Student: The target is a GNAT family N-acetyltransferase from Pseudomonadota, possibly just one domain of it: MPSVRLATRDDIPELMRIRAAVRENRLVSRVIGAEEIRHEIEVSGRGWVVDAPTPAREDQPGKPTLGGFAIGNRDTGNIWALFVDPICEGCGIGRSLHDVMIGWLFDQGLTRLHLSTEAGTRAESFYRRAGWTETGRNAHGEIEFEMLRPAGR
The starting binder is a 68-residue minibinder: MSKEEAIEILEELGYKFDKYDKEKNIYGYQEGEKFVAILFRDTEGTFYHSVFKKENDKLKLESVEKLD

Backbone model:
Amino acid sequence: MPSVRLATRDDIPELMRIRAAVRENRLVSRVIGAEEIRHEIEVSGRGWVVDAPTPAREDQPGKPTLGGFAIGNRDTGNIWALFVDPICEGCGIGRSLHDVMIGWLFDQGLTRLHLSTEAGTRAESFYRRAGWTETGRNAHGEIEFEMLRPAGR
Amino acid sequence: MSKEEAIEILEELGYKFDKYDKEKNIYGYQEGEKFVAILFRDTEGTFYHSVFKKENDKLKLESVEKLD
């Protein structure tokens, strides 16, 4: 099972690398900079990371050290990010990050979590299998999902 | 190519890229309708995030943020 730890600001270059890798060859709507990420992991929410499963080679500067990350917004219940480095897919990283993040968000007292994701993708399939409920589509055609706090939590 | 143009601009401003393969310094590339953003690590190991506006089929540097 992947070992999940809290993200810190020192992880931000790797978070930005992974996000760019996942979105390669797709137009993005806006710039996401380091300060916005810092705010999301230190002020408005919390972040989590999993180390890359392949050992780092000492003679390769700048090589990947993280395999995935998640960021959840405590104030709004939005899943701000859940990304797995494409070279690390299939190792349970996404599910481990997801489960830790949603558990923490519900423990903060949130009753509803939400996200939007591109239709027809592995991400859509992932959220459906993880128990998220589709609530509609946004103006960009993305699927809107929600998850309600389980009974007895 | 927008990535090549961006690297050229950054080098003109003094940022250091690998002599033989400048794309080794590029950690992330993102493109929107009106912008290009590049996460790069210079030859001394420093991470930067640069943002360019697209104007008349050319890039114009808007900002460079040092990470750390």
């Amino acid at each position: 099972m992947p070992s999940v730890r809290l993200a810190t600001r020192d992880d931000i270059p790797e978070l930005m690398r992974i996000r760019a890798a996942v979105r390669e060859n797709r137009l993005v709507s806006r710039v996401i900079g380091a300060e916005e990420i810092r705010h999301e992991i230190e002020v408005s929410g919390r972040g989590w990371v999993v180390d890359a499963p392949t050992p780092a080679r000492e003679d390769q500067p700048g090589k990947p050290t993280l395999g995935g990350f998640a960021i959840g917004n405590r104030d709004t219940g939005n899943i701000w990010a859940l990304f797995v480095d494409p070279i690390c897919e299939g190792c349970g990283i996404g599910r481990s990050l997801h489960d830790v993040m949603i558990g923490w968000l519900f423990d903060q007292g949130l009753t509803r979590l939400h996200l939007s994701t591109e239709a027809g993708t592995r991400a859509e399939s992932f959220y459906r299998r993880a128990g998220w409920t589709e609530t509609g589509r946004n103006a960009h055609g993305e699927i809107e999902f929600e998850m309600l706090r389980p009974a007895g939590r | 190519m927008s990535k090549e143009e961006a690297i050229e601009i950054l080098e003109e401003l003094g940022y250091k890229f690998d002599k033989y393969d400048k794309e080794k310094n590029i950690y992330g590339y993102q493109e929107g309708e009106k912008f290009v953003a590049i996460l790069f690590r210079d030859t001394e190991g420093t991470f930067y995030h640069s943002v360019f506006k697209k104007e008349n089929d050319k890039l114009k540097l808007e900002s460079v943020e040092k990470l750390d």
How does it sit?

Tutor: Its strands lie across two target helices and the loops beside them. The binder's F35 covers V28, S29, R30 and V31 of a target loop, while L39 and H49 rest on M16, with L39 also touching R17. F47 meets P13, V51 meets V31, and L67 meets A34. Nearer the edge, Y27 touches R17 and G62 and its side chain hydrogen-bonds to G62's backbone. Q30 rests on A20, and E31 touches L27 and pairs backbone to backbone with V28. The site is greasy but studded with arginines. Everything here, poses and binding verdicts alike, is computed from predicted structures, not measured, so whether any design really binds is unknown.

Student: Take Q30E and F35Y, on strands 1 and 2. Is the pair an upgrade?

Tutor: No, a downgrade is predicted, so the start remains the incumbent. E30 gains a salt bridge with the target's R19, keeps A20 and adds V28. But Y35 keeps only V31 of the four residues F35 covered, and E31 loses both L27 and its backbone bond to V28. Tyrosine's polar hydroxyl may suit this greasy loop less well, though the pair alone can't assign blame.

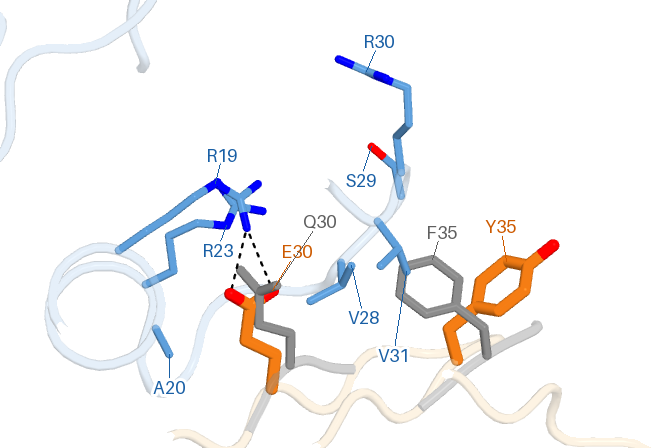
Q30E and F35Y near target residues R19, A20, R23, V28, S29, R30 and V31, with old side chains gray, new ones orange and the target blue. The close-ups each come from a single predicted structure, whose polar contacts are dashed; the text counts only contacts that most of the models share.

Student: Verdict on Y27F with F35L?

Tutor: Detrimental, by a large predicted margin; the incumbent stays. The model finds no placement it trusts, so there are no new contacts to read. Y27F removes the hydroxyl that bonds to G62's backbone, and F35L swaps a broad aromatic ring for a smaller side chain. Either loss could plausibly hurt, and nothing here separates them.

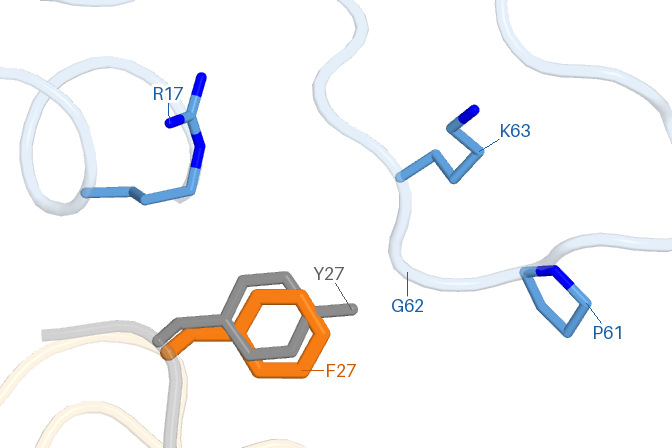
Y27F beside target residues R17, P61, G62 and K63.

Student: For binding to the target, is the variant with L39V and L67F an upgrade or a downgrade?

Tutor: A downgrade, and a large one in the predictions, so the incumbent is unchanged. Again no reliable pose emerges. L39 had been resting on M16 and R17, and valine is shorter, so it may reach them less well. L67, in a loop near the binder's end, had touched A34; phenylalanine is bulkier there. Which replacement matters more is open.

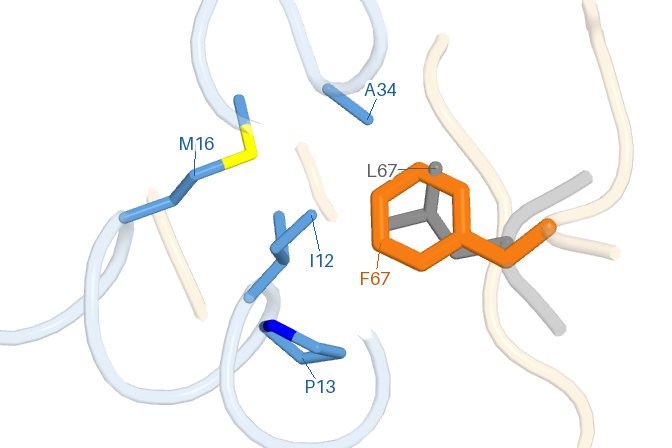
L67F beside target residues I12, P13, M16 and A34.

Student: Thinking about L67F alone for the binder. Worth it?

Tutor: Probably not; binding is predicted to fall, though less drastically than with L39V alongside. The incumbent holds. F67 actually touches more of the target: I12, P13 and M16 as well as A34. Meanwhile Q30 loses A20 and F35 loses S29. Perhaps the larger ring shifts the binder slightly, so local gains are paid for elsewhere.

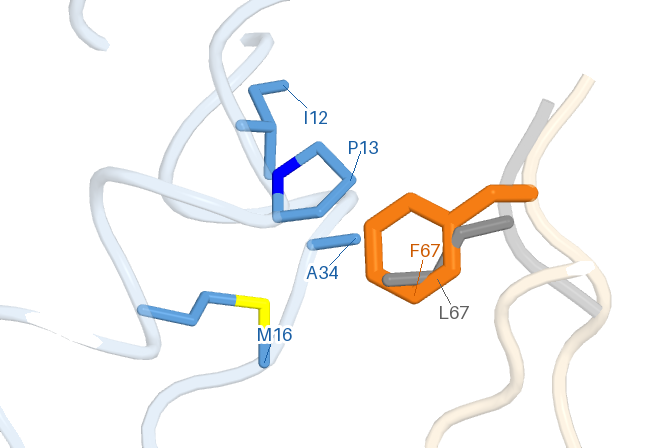
L67F, as a single replacement, beside target residues I12, P13, M16 and A34.

Student: Now Q30E without F35Y. Is it an upgrade?

Tutor: Yes, a predicted upgrade, and it becomes the incumbent. Q30 only rested on A20; E30 keeps that contact and adds a salt bridge with the target's R19. A negative charge plausibly suits this arginine-rich stretch. Since Q30E does well alone, the earlier pair's fall points towards F35Y.

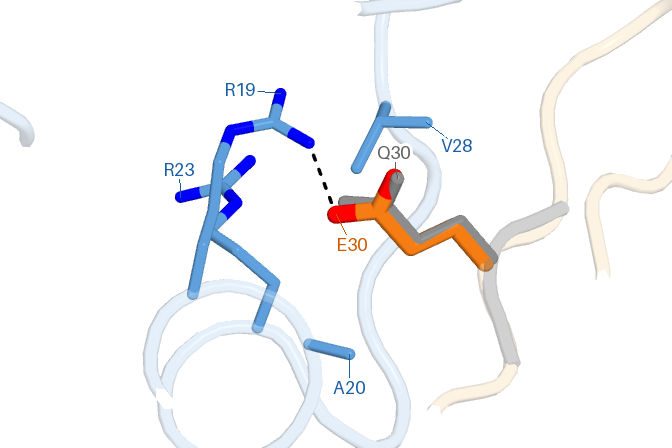
Q30E beside target residues R19, A20, R23 and V28.

Student: Verdict on R41L with F47W, on strands 2 and 3?

Tutor: Beneficial, according to the predictions, and both replacements carry forward. The contacts don't explain why. R41 had only grazed D59, Q60 and P61, and L41 makes no lasting contact at all. W47 rests on P13, just as F47 did, and L67 loosens its hold on A34. The gain belongs to the pair, with no way to divide it.

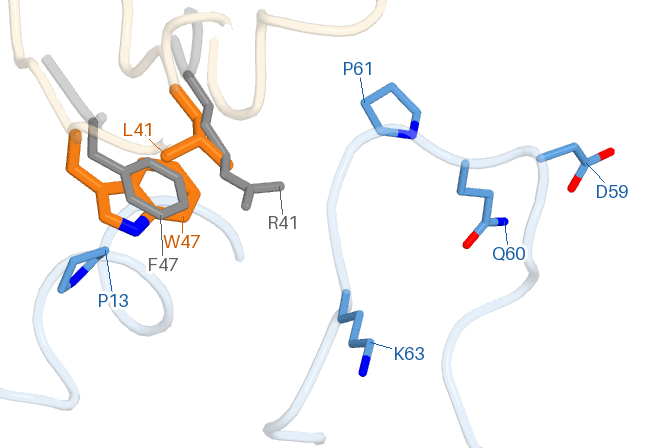
R41L and F47W near target residues P13, D59, Q60, P61 and K63.

Student: For binding to the target, is the variant with G28A and L67F an upgrade or a downgrade?

Tutor: A downgrade is predicted, and the incumbent stays. F67 sits firmly on P13 and A34, and A28 merely skims M16, R17 and A20. Y27 picks up P13 and E14, including a hydrogen bond to E14. Against that, E31 loses its backbone bond to V28 and L39 loses R17. The extra bulk may disturb contacts that were already working, but the pair leaves G28A's share unknown.

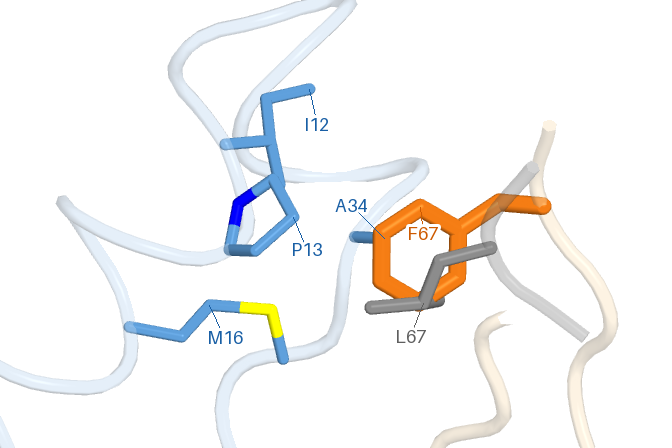
L67F, made together with G28A, beside target residues I12, P13, M16 and A34.

Student: Thinking about Y27H and E31L for the binder, both on strand 1. Worth it?

Tutor: Probably not; binding is predicted to fall a long way, and the incumbent is kept. No pose is trustworthy. Y27 had been touching R17 and G62 and bonding to G62's backbone. E31 was joined to V28 through backbone atoms, which a new side chain doesn't remove directly. Leucine does drop a negative charge near several target arginines, a possible cost, but the two replacements can't be separated.

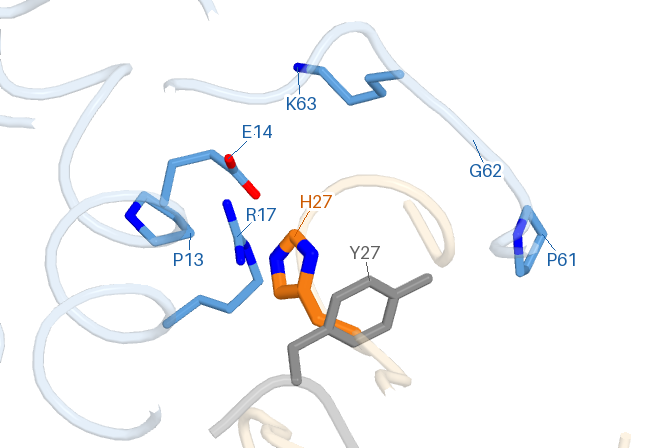
Y27H beside target residues P13, E14, R17, P61, G62 and K63.

Student: L67F alone again, but on the current incumbent. Is it an upgrade?

Tutor: No, a downgrade is predicted here too, so L67 remains. L67 lightly touches P13, M16 and A34, and F67 holds all three more firmly. More contact at this spot isn't more predicted binding. The listed contacts show no loss that accounts for it; a ring may simply be too bulky here.

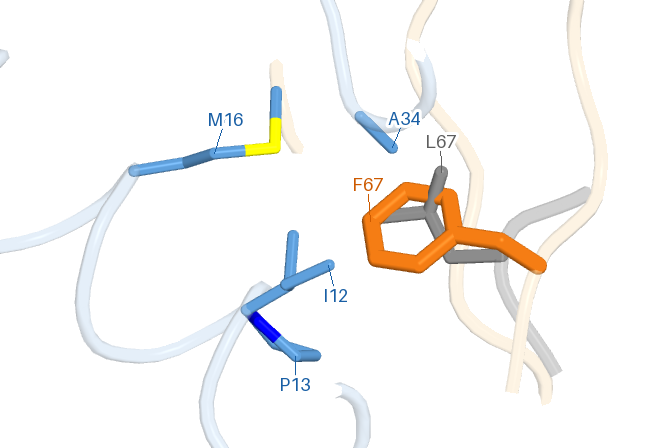
L67F on the current incumbent, beside target residues I12, P13, M16 and A34.

Student: Verdict on E30L with L39V?

Tutor: Detrimental, with a large predicted drop; the incumbent stands. The model gives no dependable pose. E30L removes the charge that pairs with the target's R19, while L39V trims the side chain that rests on M16 and R17. Both losses are plausible causes, and the drop can't be shared out between them.

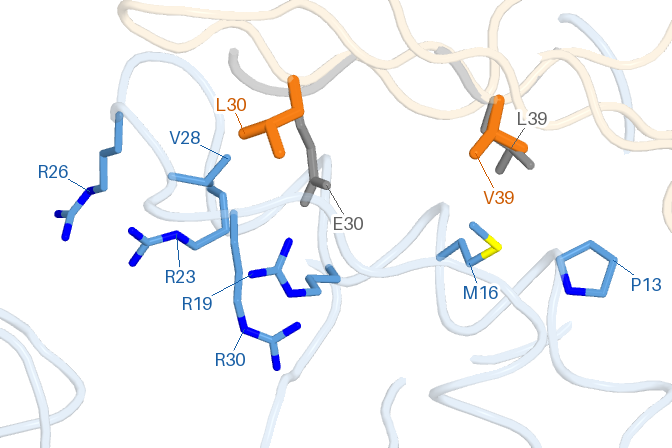
E30L and L39V, laid onto the earlier design's pose, near target residues P13, M16, R19, R23, R26, V28 and R30.

Student: For binding to the target, is the variant with E33I and W47D an upgrade or a downgrade?

Tutor: A downgrade, again a large one by prediction, and the incumbent is retained. No credible pose comes back. E33 sits in a loop and only brushes V28, whereas W47 rests on P13. Aspartate is small and charged, so it can't replace that aromatic surface, which makes W47D the likelier culprit. That remains an inference, since E33I came with it.

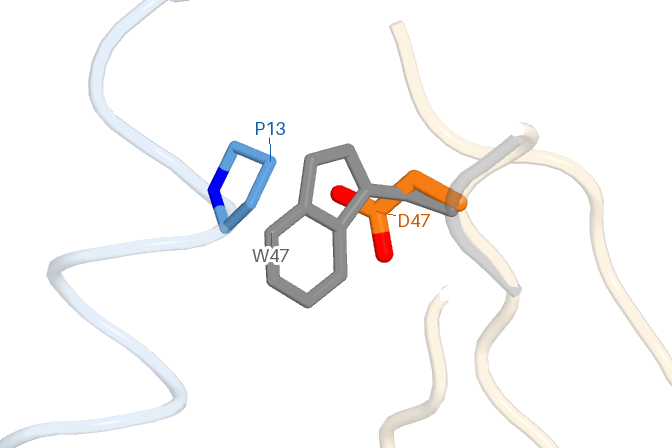
W47D, laid onto the earlier design's pose, beside target residue P13.

Student: Thinking about E33K for the binder. Worth it?

Tutor: Not for binding; no real change is predicted, and the incumbent continues without it. E33 brushes V28, and K33 brushes L27 and V28. Even reversing the charge matters little, presumably because this side chain lies at the margin of the interface.

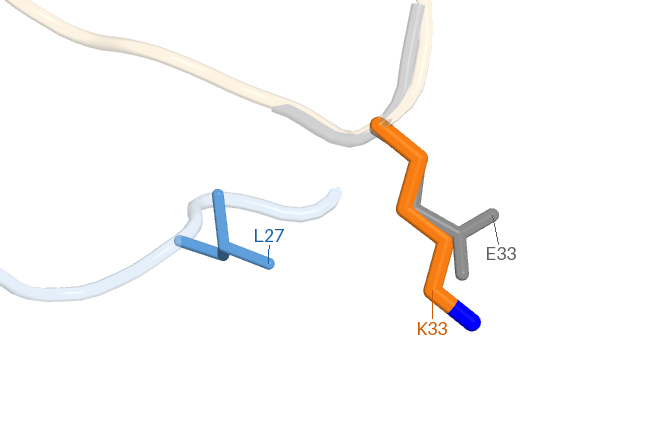
E33K beside target residue L27.

Student: Is K24W with Y27S an upgrade?

Tutor: No, a large downgrade is predicted, and neither replacement is kept. K24 had no lasting target contact, while W24 settles on D59 and P61. S27, though, only skims R17 and P61, losing the tyrosine's hold on G62. E31 also gains L27. Serine is probably too small to fill the space at 27, but W24 may contribute to the fall as well.

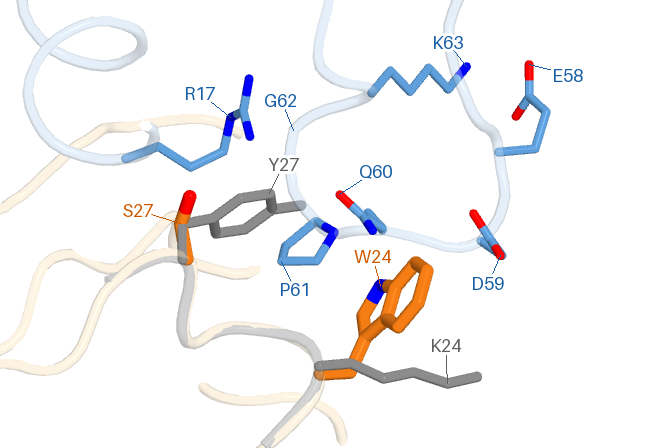
K24W and Y27S near target residues R17, E58, D59, Q60, P61, G62 and K63.

Student: Verdict on G32Q, in the loop after strand 1?

Tutor: Detrimental, and heavily so in the predictions; G32 stays. Q32's side chain bonds to R26's backbone and touches S29, and E65 gains contacts with A34 and E35. Yet E30 loses A20, E31 loses its backbone bond to V28, and F35 loses V28. Glycine has no side chain, so the added bulk may push neighbouring residues out of place.

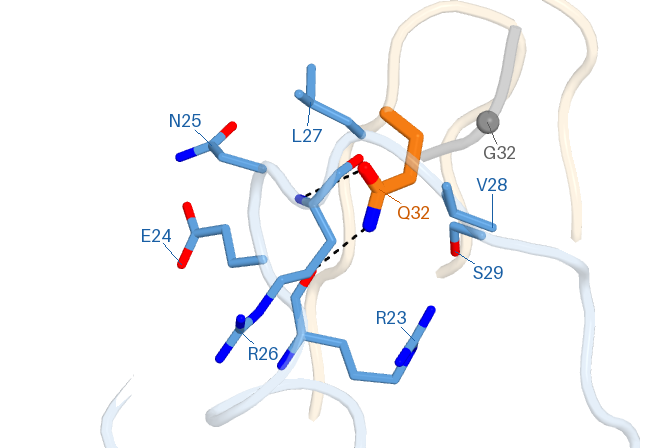
G32Q near target residues R23, E24, N25, R26, L27, V28 and S29.

Student: For binding to the target, is the variant with Y27H and S50P an upgrade or a downgrade?

Tutor: An upgrade is predicted, and both replacements join the incumbent. H27 keeps G62 but gives up R17 and the hydrogen bond. Position 50 has no lasting target contact before or after. What appears is E65 touching A34 and bonding through its side chain to the backbones of A34 and E35. That may help, but the same contacts arose with G32Q, so they don't guarantee a gain. Y27H is evidently tolerable in this pairing, which casts more suspicion on E31L in the earlier one.

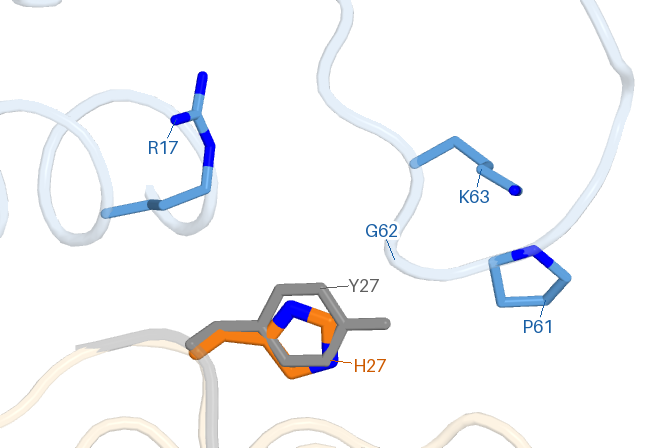
Y27H, made together with S50P, beside target residues R17, P61, G62 and K63.

Student: Thinking about F35D for the binder. Worth it?

Tutor: Probably not; binding is predicted to fall sharply, and F35 stays. D35 keeps V31 but loses V28, S29 and R30, and A37's new contact with V31 doesn't make up for it. A small, charged side chain is a poor stand-in for a broad greasy ring on this loop.

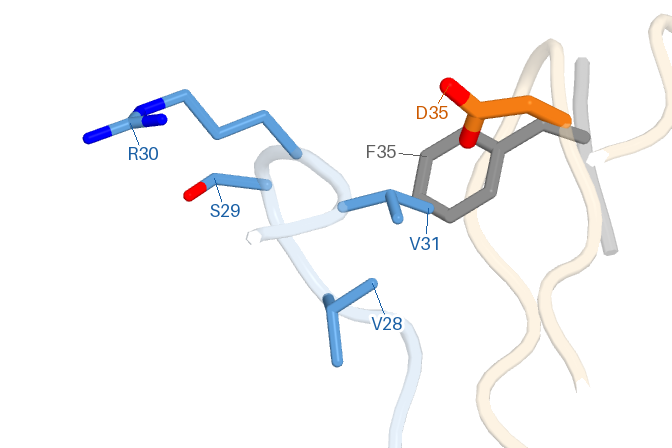
F35D beside target residues V28, S29, R30 and V31.

Student: Which design stands at the end?

Tutor: The incumbent with Q30E, R41L, F47W, Y27H and S50P, predicted to bind far better than the start. In its final pose L41 rests on P61, and W47 reaches G62 as well as P13.
Final sequence: MSKEEAIEILEELGYKFDKYDKEKNIHGYEEGEKFVAILFLDTEGTWYHPVFKKENDKLKLESVEKLD

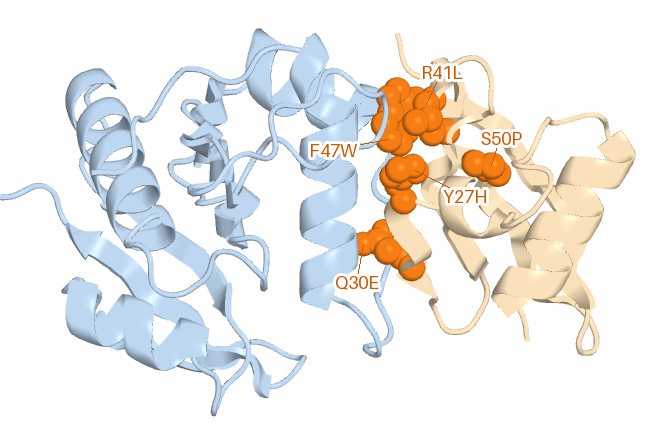
The whole final complex, with the target pale blue, the binder pale orange and the side chains that differ from the start as orange spheres.

Student: So what does this target want from a binder?

Tutor: The predictions favor a broad aromatic at 35 over the V28 to V31 loop. Phenylalanine is best of those tried: aspartate alone fails, and tyrosine and leucine do poorly in pairs. They favor glutamate at 30, facing R19. At 39, keep leucine against M16 and R17, since valine appears only in pairs that fall far. At 47, an aromatic beside P13 looks right, with tryptophan favored only as part of a pair.

At 67, leucine is preferred to phenylalanine in every setting tried, despite the ring's extra contacts. Keep glycine at 32. Position 27 is less settled: histidine works alongside S50P, while serine and phenylalanine appear only in failing pairs. E31 is best left alone, though E31L was never tested by itself. Position 33 tolerates a change of charge. Above all, avoid judging a replacement by its own new contacts; check what its neighbours lose.